Researcher: This site on the bacterial mono-oxygenase ydhR mixes oily side chains with charges and exposed backbone. How does an antibody cover the oily parts without stripping polar groups of their partners?

The target sequence is: MSSLKKVFVYTELQFSVPFEDVPWKKINEGIKKQEGFVRKTWLSGLNSGTVGGLYEFNSLESAQKFAWDYFPNEPRAFGVSFQTKLFDGEIVEAASRDMNSPHYD

The starting antibody Fv is: VH: EVQLVQSGAEVKKPGASVKVSCKASGYTITDRWMHWVRQAPGQGLEWIGYIFPALGKATYRRKFQGRVTMTADTSTSTVYMELSSLRSEDTAVYYCARTKGMTQSLGYWGQGTLVTVSS VL: DVQVTQSPSSLSASVGDRVTITCRSSQSIKTFFSVDLLSWYLHKPGKAPQLLIYEADTRASGVPDRFSGSGSGTDFTLTISSLQPEDFATYYCQQFENQTLTFGQGTKVEIK

A model of the two together, with the target as the first chain:
């Protein structure tokens, strides 16, 4: 799996903050600088008190670096619960395209 | 409109405790952090700690650890700060302050509560 | 722990002057996903503090555009482009790092 060219990272932060208060423009600039980053769809929990995203990375190594090294440091500094999960983005391509996924334009 | 209304002034003797209330309106208190900040006469602003009411979790500045307790009552939309073993140096105006967003900037402030500690 | 120091401690200026207040940290101010965790407040005797600038450069709602914030790393600046009579106050910077909020010592601005 180290040769994967498309890996998704799912994140959630238990921040319980209305999205209107999230500084997403500035956060987006920081995320765009991450190695291997391709695109992100922001996610705002309807009744879970969370904010997060579905990220696309162009390698397993860059996805792991983001999910395990970069992302967790910020919620830990705030004492906020979080989760990250990694997913194989290649094996699901045909199925995802049939569903008009924005990650397979 | 977001409003934070604090309890009235208190006069205490050294060694006593004080419990200051901060009643919130115009938002849901589980949506934001609440901080406490004080200002002693002739001094600058001093942070005491914060509480995240959704989890009932508080974090205190190291110098207050062991003397301060912050709690929240979601049913009354009220946050409390209790400071024990009072000293004359604790004479100050105490403010509750709610965060503006997720980066811990304090956008909304209570009117302040004067706590006087004198023998 | 990170210490933040404001400069100057006090100043006197005339109405219409450009005023600059500096907040300096011994270590780089912490960011949150590239968002600077630095804020500026105005405080007048007998009133609660008022947020002016958050995220280093974003003006709070209702704050006049003569107030602006700038800077990065260790050096941050609050600028008042044209001082007004109502701007006499003490100004504080504030940072947040490792679940700890820290204020600068304050800068008193007096109008001549």
């Amino acid at each position: 799996m180290s040769s994967l060219k498309k890996v998704f990272v799912y994140t959630e932060l238990q921040f319980s903050v209305p999205f209107e208060d999230v500084p997403w423009k500035k956060i987006n600039e920081g995320i765009k600088k991450q190695e291997g980053f391709v695109r992100k769809t922001w996610l705002s929990g309807l009744n879970s008190g969370t904010v997060g995203g579905l990220y696309e990375f162009n390698s397993l190594e860059s996805a792991q670096k983001f999910a395990w090294d970069y992302f967790p440091n910020e919620p830990r500094a705030f004492g906020v619960s979080f989760q990250t999960k990694l997913f194989d983005g290649e094996i699901v391509e045909a199925a995802s395209r049939d569903m008009n996924s924005p990650h397979y334009d | 409109e977001v409003q934070l209304v604090q309890s009235g002034a208190e006069v205490k003797k050294p060694g006593a405790s004080v419990k200051v209330s901060c009643k919130a309106s115009g938002y849901t208190i589980t949506d934001r952090w609440m901080h406490w900040v004080r200002q002693a006469p002739g001094q600058g602003l001093e942070w005491i700690g914060y509480i995240f009411p959704a989890l009932g979790k508080a974090t205190y500045r190291r110098k207050f650890q062991g003397r301060v307790t912050m709690t929240a009552d979601t049913s009354t939309s009220t946050v409390y700060m209790e400071l024990s073993s009072l000293r004359s140096e604790d004479t100050a105006v105490y403010y509750c302050a709610r965060t503006k967003g997720m980066t811990q900037s304090l956008g909304y402030w209570g009117q302040g509560t004067l706590v006087t500690v004198s023998s | 722990d990170v210490q933040v120091t404001q400069s100057p401690s006090s100043l006197s200026a005339s109405v219409g002057d450009r005023v600059t207040i500096t907040c300096r940290s011994s270590q780089s101010i912490k960011t949150f996903f590239s968002v600077d965790l630095l804020s500026w407040y105005l405080h007048k005797p007998g009133k609660a503090p008022q947020l002016l600038i958050y995220e280093a450069d974003t003006r709070a709602s209702g704050v006049p555009d003569r107030f602006s914030g700038s800077g990065s790393g260790t050096d941050f600046t609050l600028t008042i482009s044209s001082l007004q009579p109502e701007d006499f106050a003490t100004y504080y910077c504030q940072q947040f790092e490792n679940q700890t909020l820290t204020f600068g010592q304050g800068t008193k601005v007096e109008i001549k």

Modeller: Burying nonpolar surface is generally favorable, while a buried polar group needs a new partner to replace water. All structures and binding changes here come from computer predictions of the interface, with nothing measured at the bench. Numbering runs sequentially along each chain, without an antibody scheme.

Researcher: What does heavy-chain A54->H do to the starting design?

Modeller: The predicted effect is neutral. In CDR-H2, alanine has no steady contact with the target, and histidine only grazes target Q14. The starting design remains the best so far.

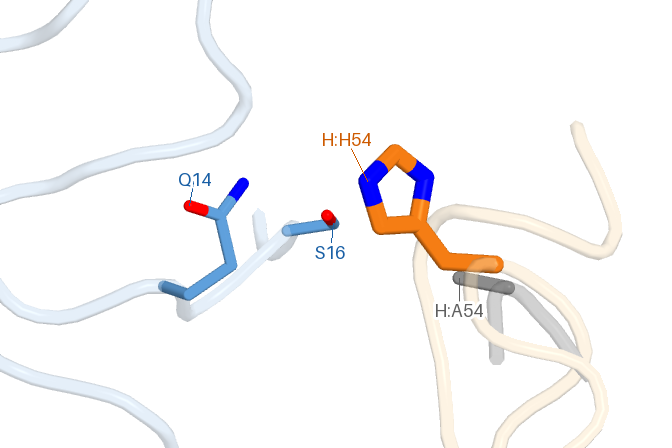
Heavy-chain A54->H near target Q14 and S16, with the old side chain gray, the new one orange and target residues blue. Each close-up shows one of several predicted models, with close polar atoms joined by dashes; only those that persist from model to model count as bonds in the text.

Researcher: And heavy-chain Q104->M?

Modeller: Predicted affinity holds steady. Both side chains rest against target F78 from CDR-H3, so trading an amide for a greasier group of similar length seems to add little. Glutamine stays.

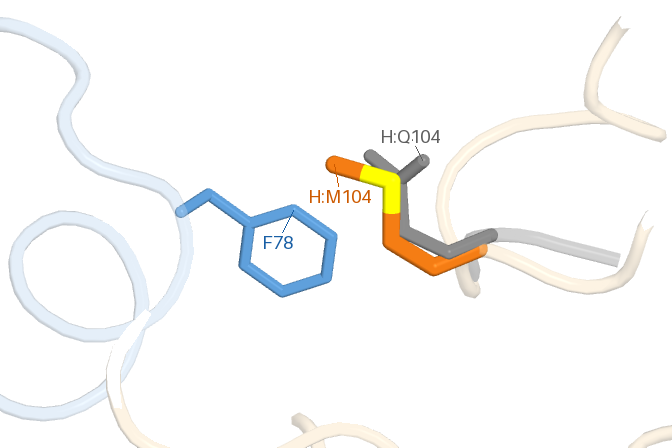
Heavy-chain Q104->M beside target F78.

Researcher: What about adding a charge with light-chain Q99->E?

Modeller: There is little predicted change, and the swap is dropped. This CDR-L3 residue loses its packing against target A77 but keeps their backbone-to-backbone hydrogen bond, which needs no particular side chain. It still lies against target F78 and G79.

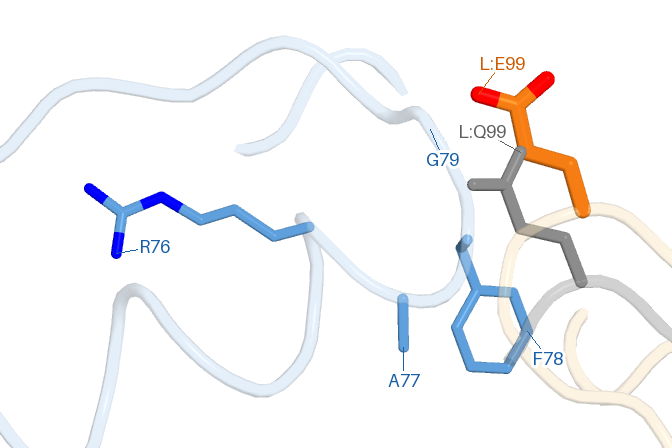
Light-chain Q99->E with target R76, A77, F78 and G79.

Researcher: How does light-chain F32->K fare?

Modeller: Predicted affinity decreases, so phenylalanine stays. From CDR-L1, its ring nestles among target F15, I27, E74 and F78. The lysine design cannot be placed reliably, leaving its contacts unknown, but a charge would plausibly be costly in such oily surroundings.

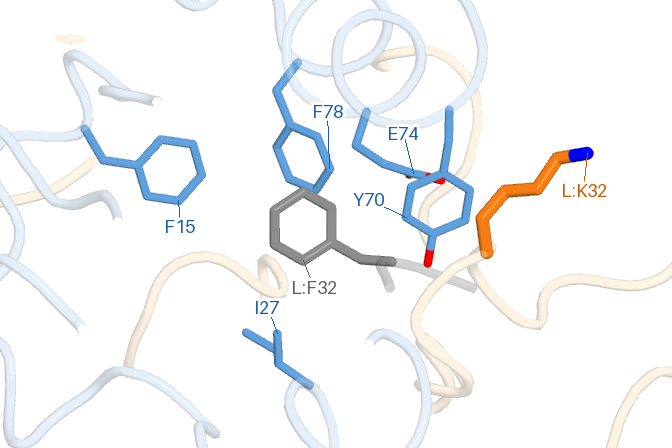
Light-chain F32->K laid onto the earlier design's pose, with target F15, I27, Y70, E74 and F78.

Researcher: And next door, light-chain T31->S?

Modeller: The predicted effect is neutral. Threonine and serine each just brush target E74, so the missing methyl group apparently does little. Threonine is retained.

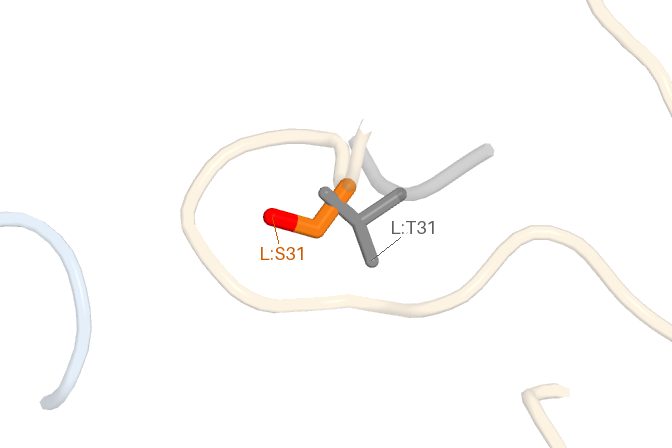
Light-chain T31->S, with no target residue close enough to be drawn.

Researcher: What happens with heavy-chain M102->I?

Modeller: Predicted affinity is about the same. Methionine in CDR-H3 contacts target F15, V22 and P23. Isoleucine adds target V17, and heavy-chain F52 now meets target F15, but the extra contacts bring no evident benefit. Methionine stays.

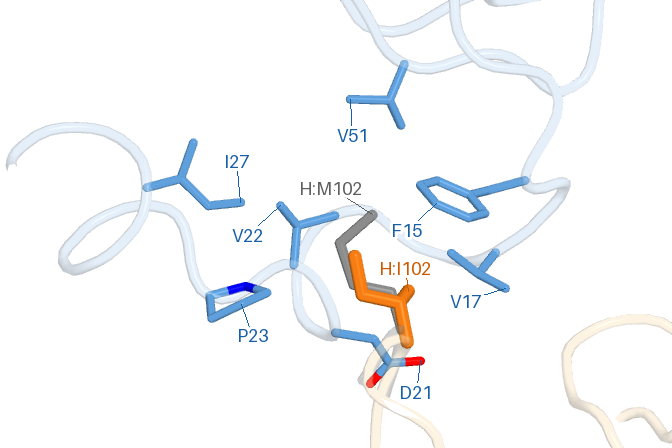
Heavy-chain M102->I among target F15, V17, V22 and P23.

Researcher: What about light-chain F96->R?

Modeller: This design is level in predicted affinity and is set aside. Either CDR-L3 side chain leans on target F78. Elsewhere, heavy-chain R32 trades its salt bridge with target D21 for a hydrogen bond to the target S16 backbone. Heavy-chain F52 leaves that serine, and light-chain E55 loses its salt bridge with target K26. The contacts don't explain why these losses are tolerated.

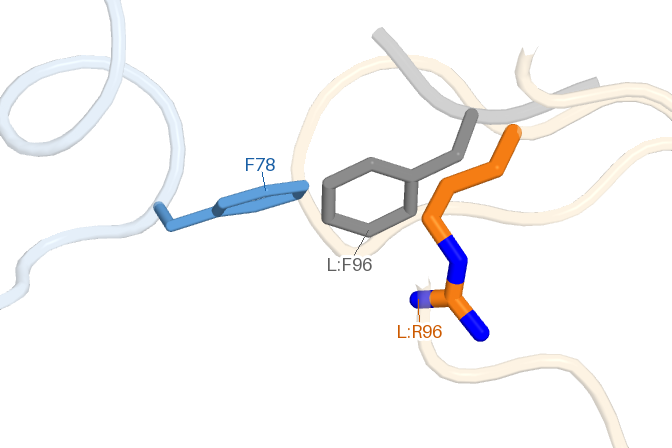
Light-chain F96->R beside target F78.

Researcher: And light-chain F33->V?

Modeller: The predicted effect is neutral, so phenylalanine remains. Valine in this CDR-L1 position keeps target I27 and Y70 but no longer reaches F71 or E74. Contact with target P23 passes from light-chain V35 to heavy-chain T103. A smaller hydrophobic group seems sufficient in this design.

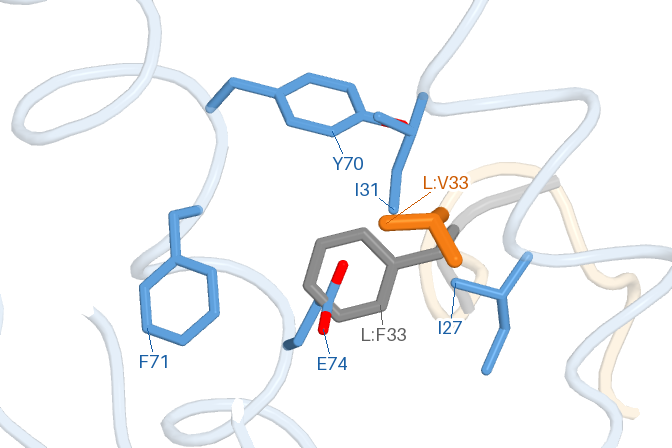
Light-chain F33->V with target I27, Y70, F71 and E74.

Researcher: What does a ring do in heavy-chain M102->F?

Modeller: Predicted affinity hardly moves. Like isoleucine, phenylalanine keeps target F15, V22 and P23 and adds V17. This patch appears to accept several hydrophobic shapes, and methionine is kept.

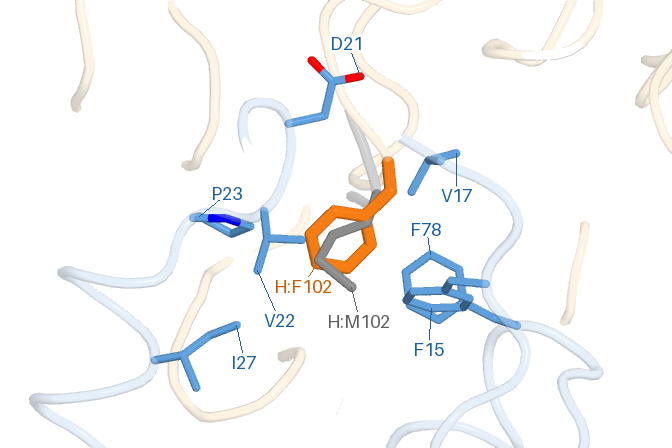
Heavy-chain M102->F among target F15, V17, V22 and P23.

Researcher: How about light-chain T31->F?

Modeller: Predicted affinity increases greatly, making this the best design so far. Where threonine only skims target E74, phenylalanine packs against target F15, I27, E74 and F78. Its neighbors adjust: light-chain F32 leaves target F78 and gains packing and a backbone hydrogen bond with target Y70, while light-chain F33 gives up target I27 and F71. Heavy-chain T103 also picks up target P23. The ring probably fills hydrophobic space that neither threonine nor serine can reach. The swap carries forward.

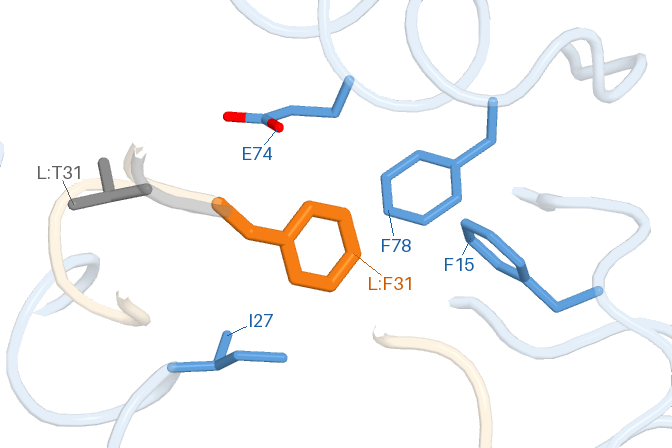
Light-chain T31->F with target F15, I27, E74 and F78.

Researcher: On that background, what does heavy-chain A54->H do?

Modeller: Its predicted effect is again neutral. Alanine has no lasting contact, whereas histidine now touches and hydrogen-bonds to target S16. That bond may only repay the cost of displacing water. Alanine stays.

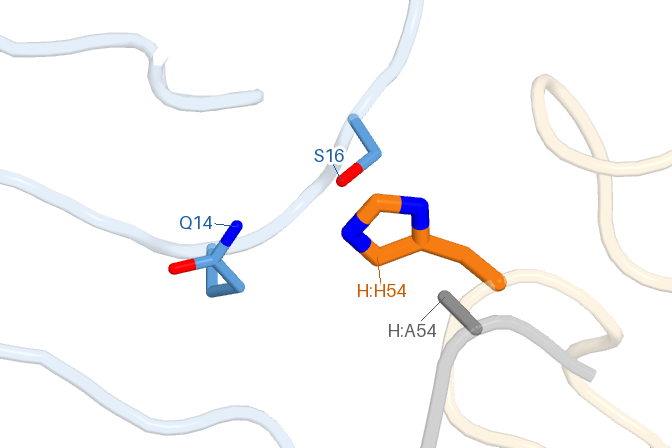
Heavy-chain A54->H near target Q14 and S16.

Researcher: And light-chain F32->V?

Modeller: The predicted effect is strongly negative, and the swap is rejected. In the best design so far, this ring sits among target L13, I27, Y70, F71 and E74, with backbone hydrogen bonds to Y70 and E74. Valine touches only target Y70, N73 and E74 and loses both bonds. Light-chain F31 also loses target F15, and light-chain V35 loses target P23. New contacts elsewhere with target I31 and K26 do not compensate. Together with the lysine result, this suggests that a large hydrophobic side chain here anchors the loop.

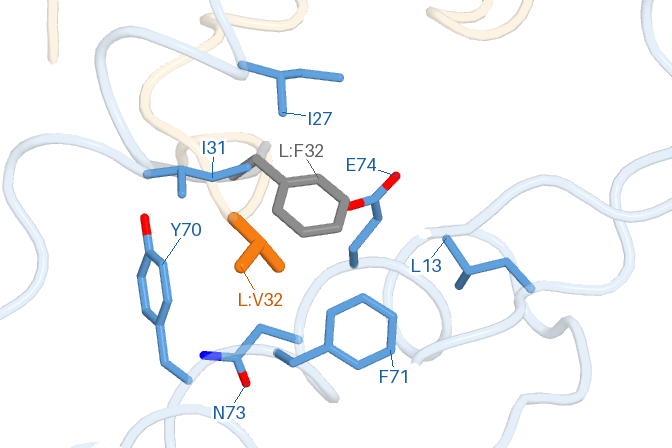
Light-chain F32->V with target L13, I27, Y70, F71, N73 and E74.

Researcher: What about light-chain Q99->R?

Modeller: Predicted affinity is essentially unchanged. Arginine preserves the backbone bond with target A77 and the packing against F78 and G79. Since glutamate is also tolerated, the main chain seems to matter more than the charge. Glutamine remains.

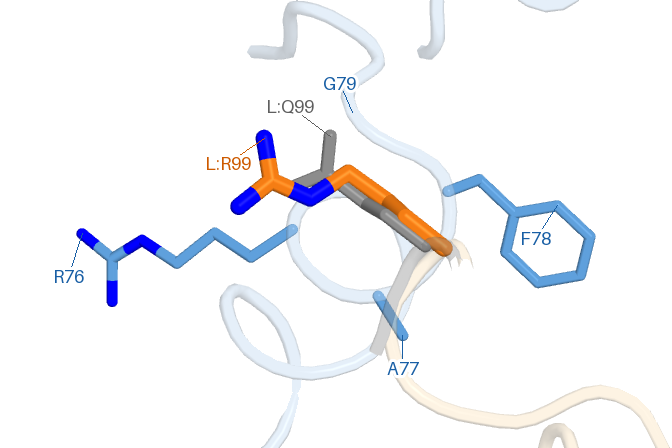
Light-chain Q99->R with target R76, A77, F78 and G79.

Researcher: How does heavy-chain M102->I behave with light-chain F31 present?

Modeller: The predicted effect is still neutral. Isoleucine again adds target V17 to methionine's contacts, and light-chain T58 gains a hydrogen bond to target K26. Methionine may already cover this patch adequately, and it stays.

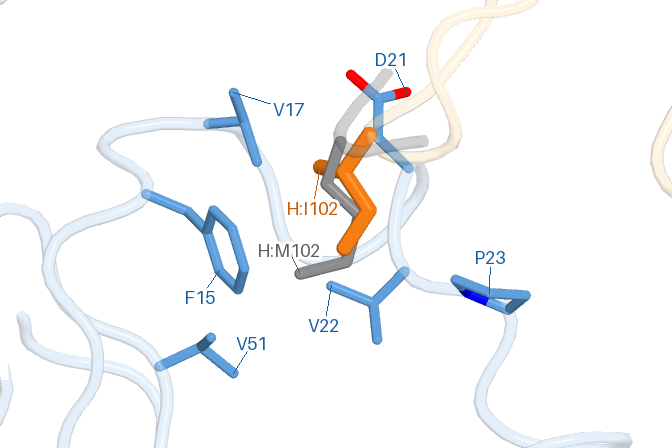
Heavy-chain M102->I among target F15, V17, V22 and P23.

Researcher: And light-chain E55->F?

Modeller: Predicted affinity decreases sharply, so glutamate is kept. In CDR-L2 it makes a backbone hydrogen bond with target K26. Phenylalanine replaces that with packing against target P23 and K26, while heavy-chain T103 and light-chain V35 both lose P23. Heavy-chain K57 also loses its bond to the target G79 backbone. The ring may crowd out its neighbors, and it removes a negative charge that would suit the nearby lysine.

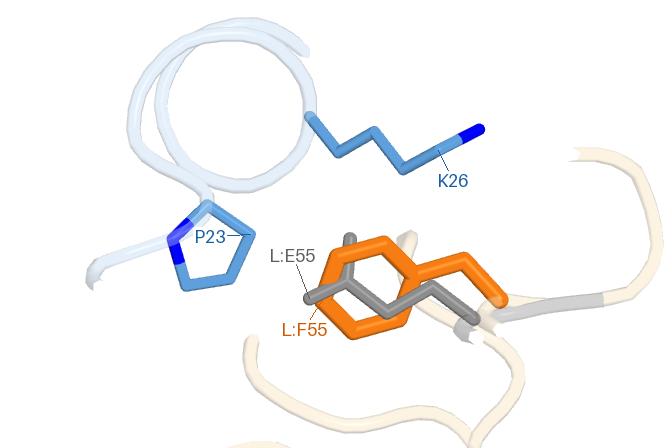
Light-chain E55->F beside target P23 and K26.

Researcher: What happens with heavy-chain W33->A?

Modeller: The predicted effect is negative. Tryptophan in CDR-H1 covers target F15 and V17, whereas alanine makes no stable contact, and light-chain F31 loses target F15 too. Other binder residues gain contacts with target V80, Y70 and K26, but these apparently cannot replace the broad indole ring. Tryptophan stays.

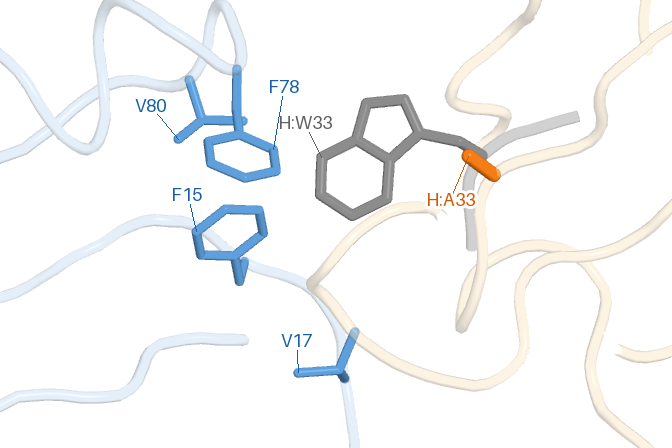
Heavy-chain W33->A with target F15, V17, F78 and V80.

Researcher: What about heavy-chain R32->Y?

Modeller: Predicted affinity increases. Arginine in CDR-H1 touches target P18 and forms a salt bridge with D21. Tyrosine lies against target V17, P18 and D21 and hydrogen-bonds to that aspartate, while heavy-chain T30 gains a backbone hydrogen bond to target S16. The likely advantage is broader packing that still gives the carboxylate a partner. This swap joins light-chain F31 in the best design so far.

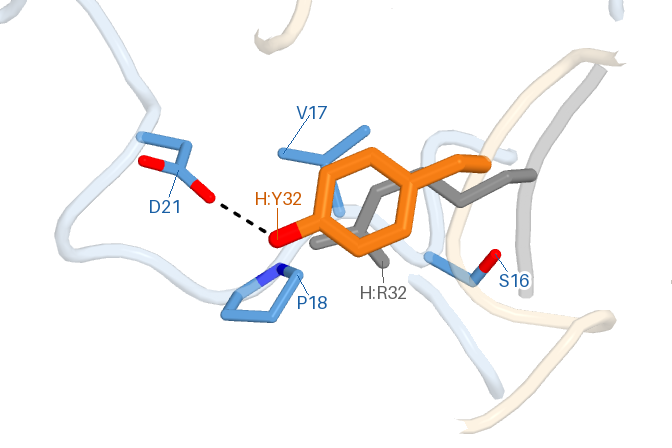
Heavy-chain R32->Y with target S16, V17, P18 and D21.

Researcher: And heavy-chain F52->Y?

Modeller: The predicted effect is positive, and the swap is kept. Phenylalanine in CDR-H2 makes only glancing contact with target Q14 and S16. Tyrosine hydrogen-bonds to both backbones and to the S16 side chain, and packs against target V80. The added hydroxyl seems to tie a loosely placed ring to the loop's polar groups.

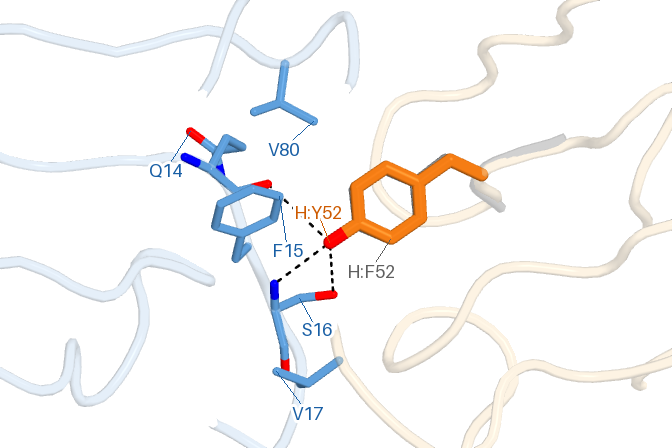
Heavy-chain F52->Y with target Q14, S16 and V80.

Researcher: Which design comes out best overall?

Modeller: The one with light-chain T31->F + heavy-chain R32->Y + heavy-chain F52->Y. Its predicted affinity is far above that of the start, and its interface is modelled with confidence.

Its sequence is: VH: EVQLVQSGAEVKKPGASVKVSCKASGYTITDYWMHWVRQAPGQGLEWIGYIYPALGKATYRRKFQGRVTMTADTSTSTVYMELSSLRSEDTAVYYCARTKGMTQSLGYWGQGTLVTVSS VL: DVQVTQSPSSLSASVGDRVTITCRSSQSIKFFFSVDLLSWYLHKPGKAPQLLIYEADTRASGVPDRFSGSGSGTDFTLTISSLQPEDFATYYCQQFENQTLTFGQGTKVEIK

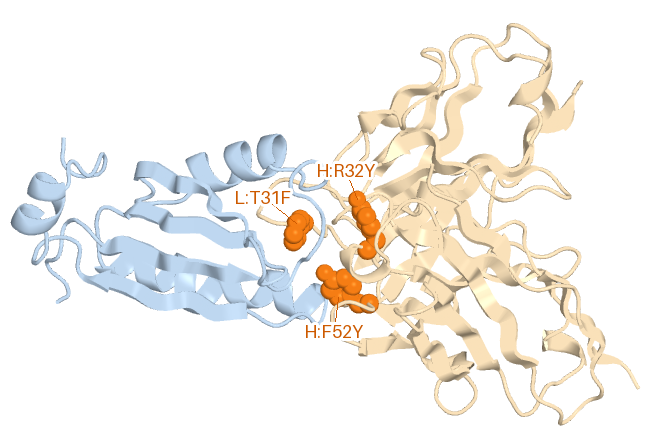
The whole final complex, with the target pale blue, the binder pale orange and side chains that differ from the start as orange spheres.

Researcher: So what does this target want from a binder?

Modeller: The predictions favor large hydrophobic rings at light-chain 31 and 32, facing target F15, I27, Y70, F71 and F78, and tryptophan at heavy-chain 33 over target F15 and V17. Along the target loop from Q14 to D21, they favor tyrosines at heavy-chain 32 and 52, which both pack and hydrogen-bond. Target K26 appears to suit acidic partners, forming salt bridges with light-chain E55 and D57 in the final model.

There is latitude at heavy-chain 102, which accepts methionine, isoleucine or phenylalanine, and at light-chain 99, whose backbone bond survives either charge. The predictions argue against a small or charged residue at light-chain 32, against trimming heavy-chain W33 to alanine, and against replacing light-chain E55 with a bulky, oily ring.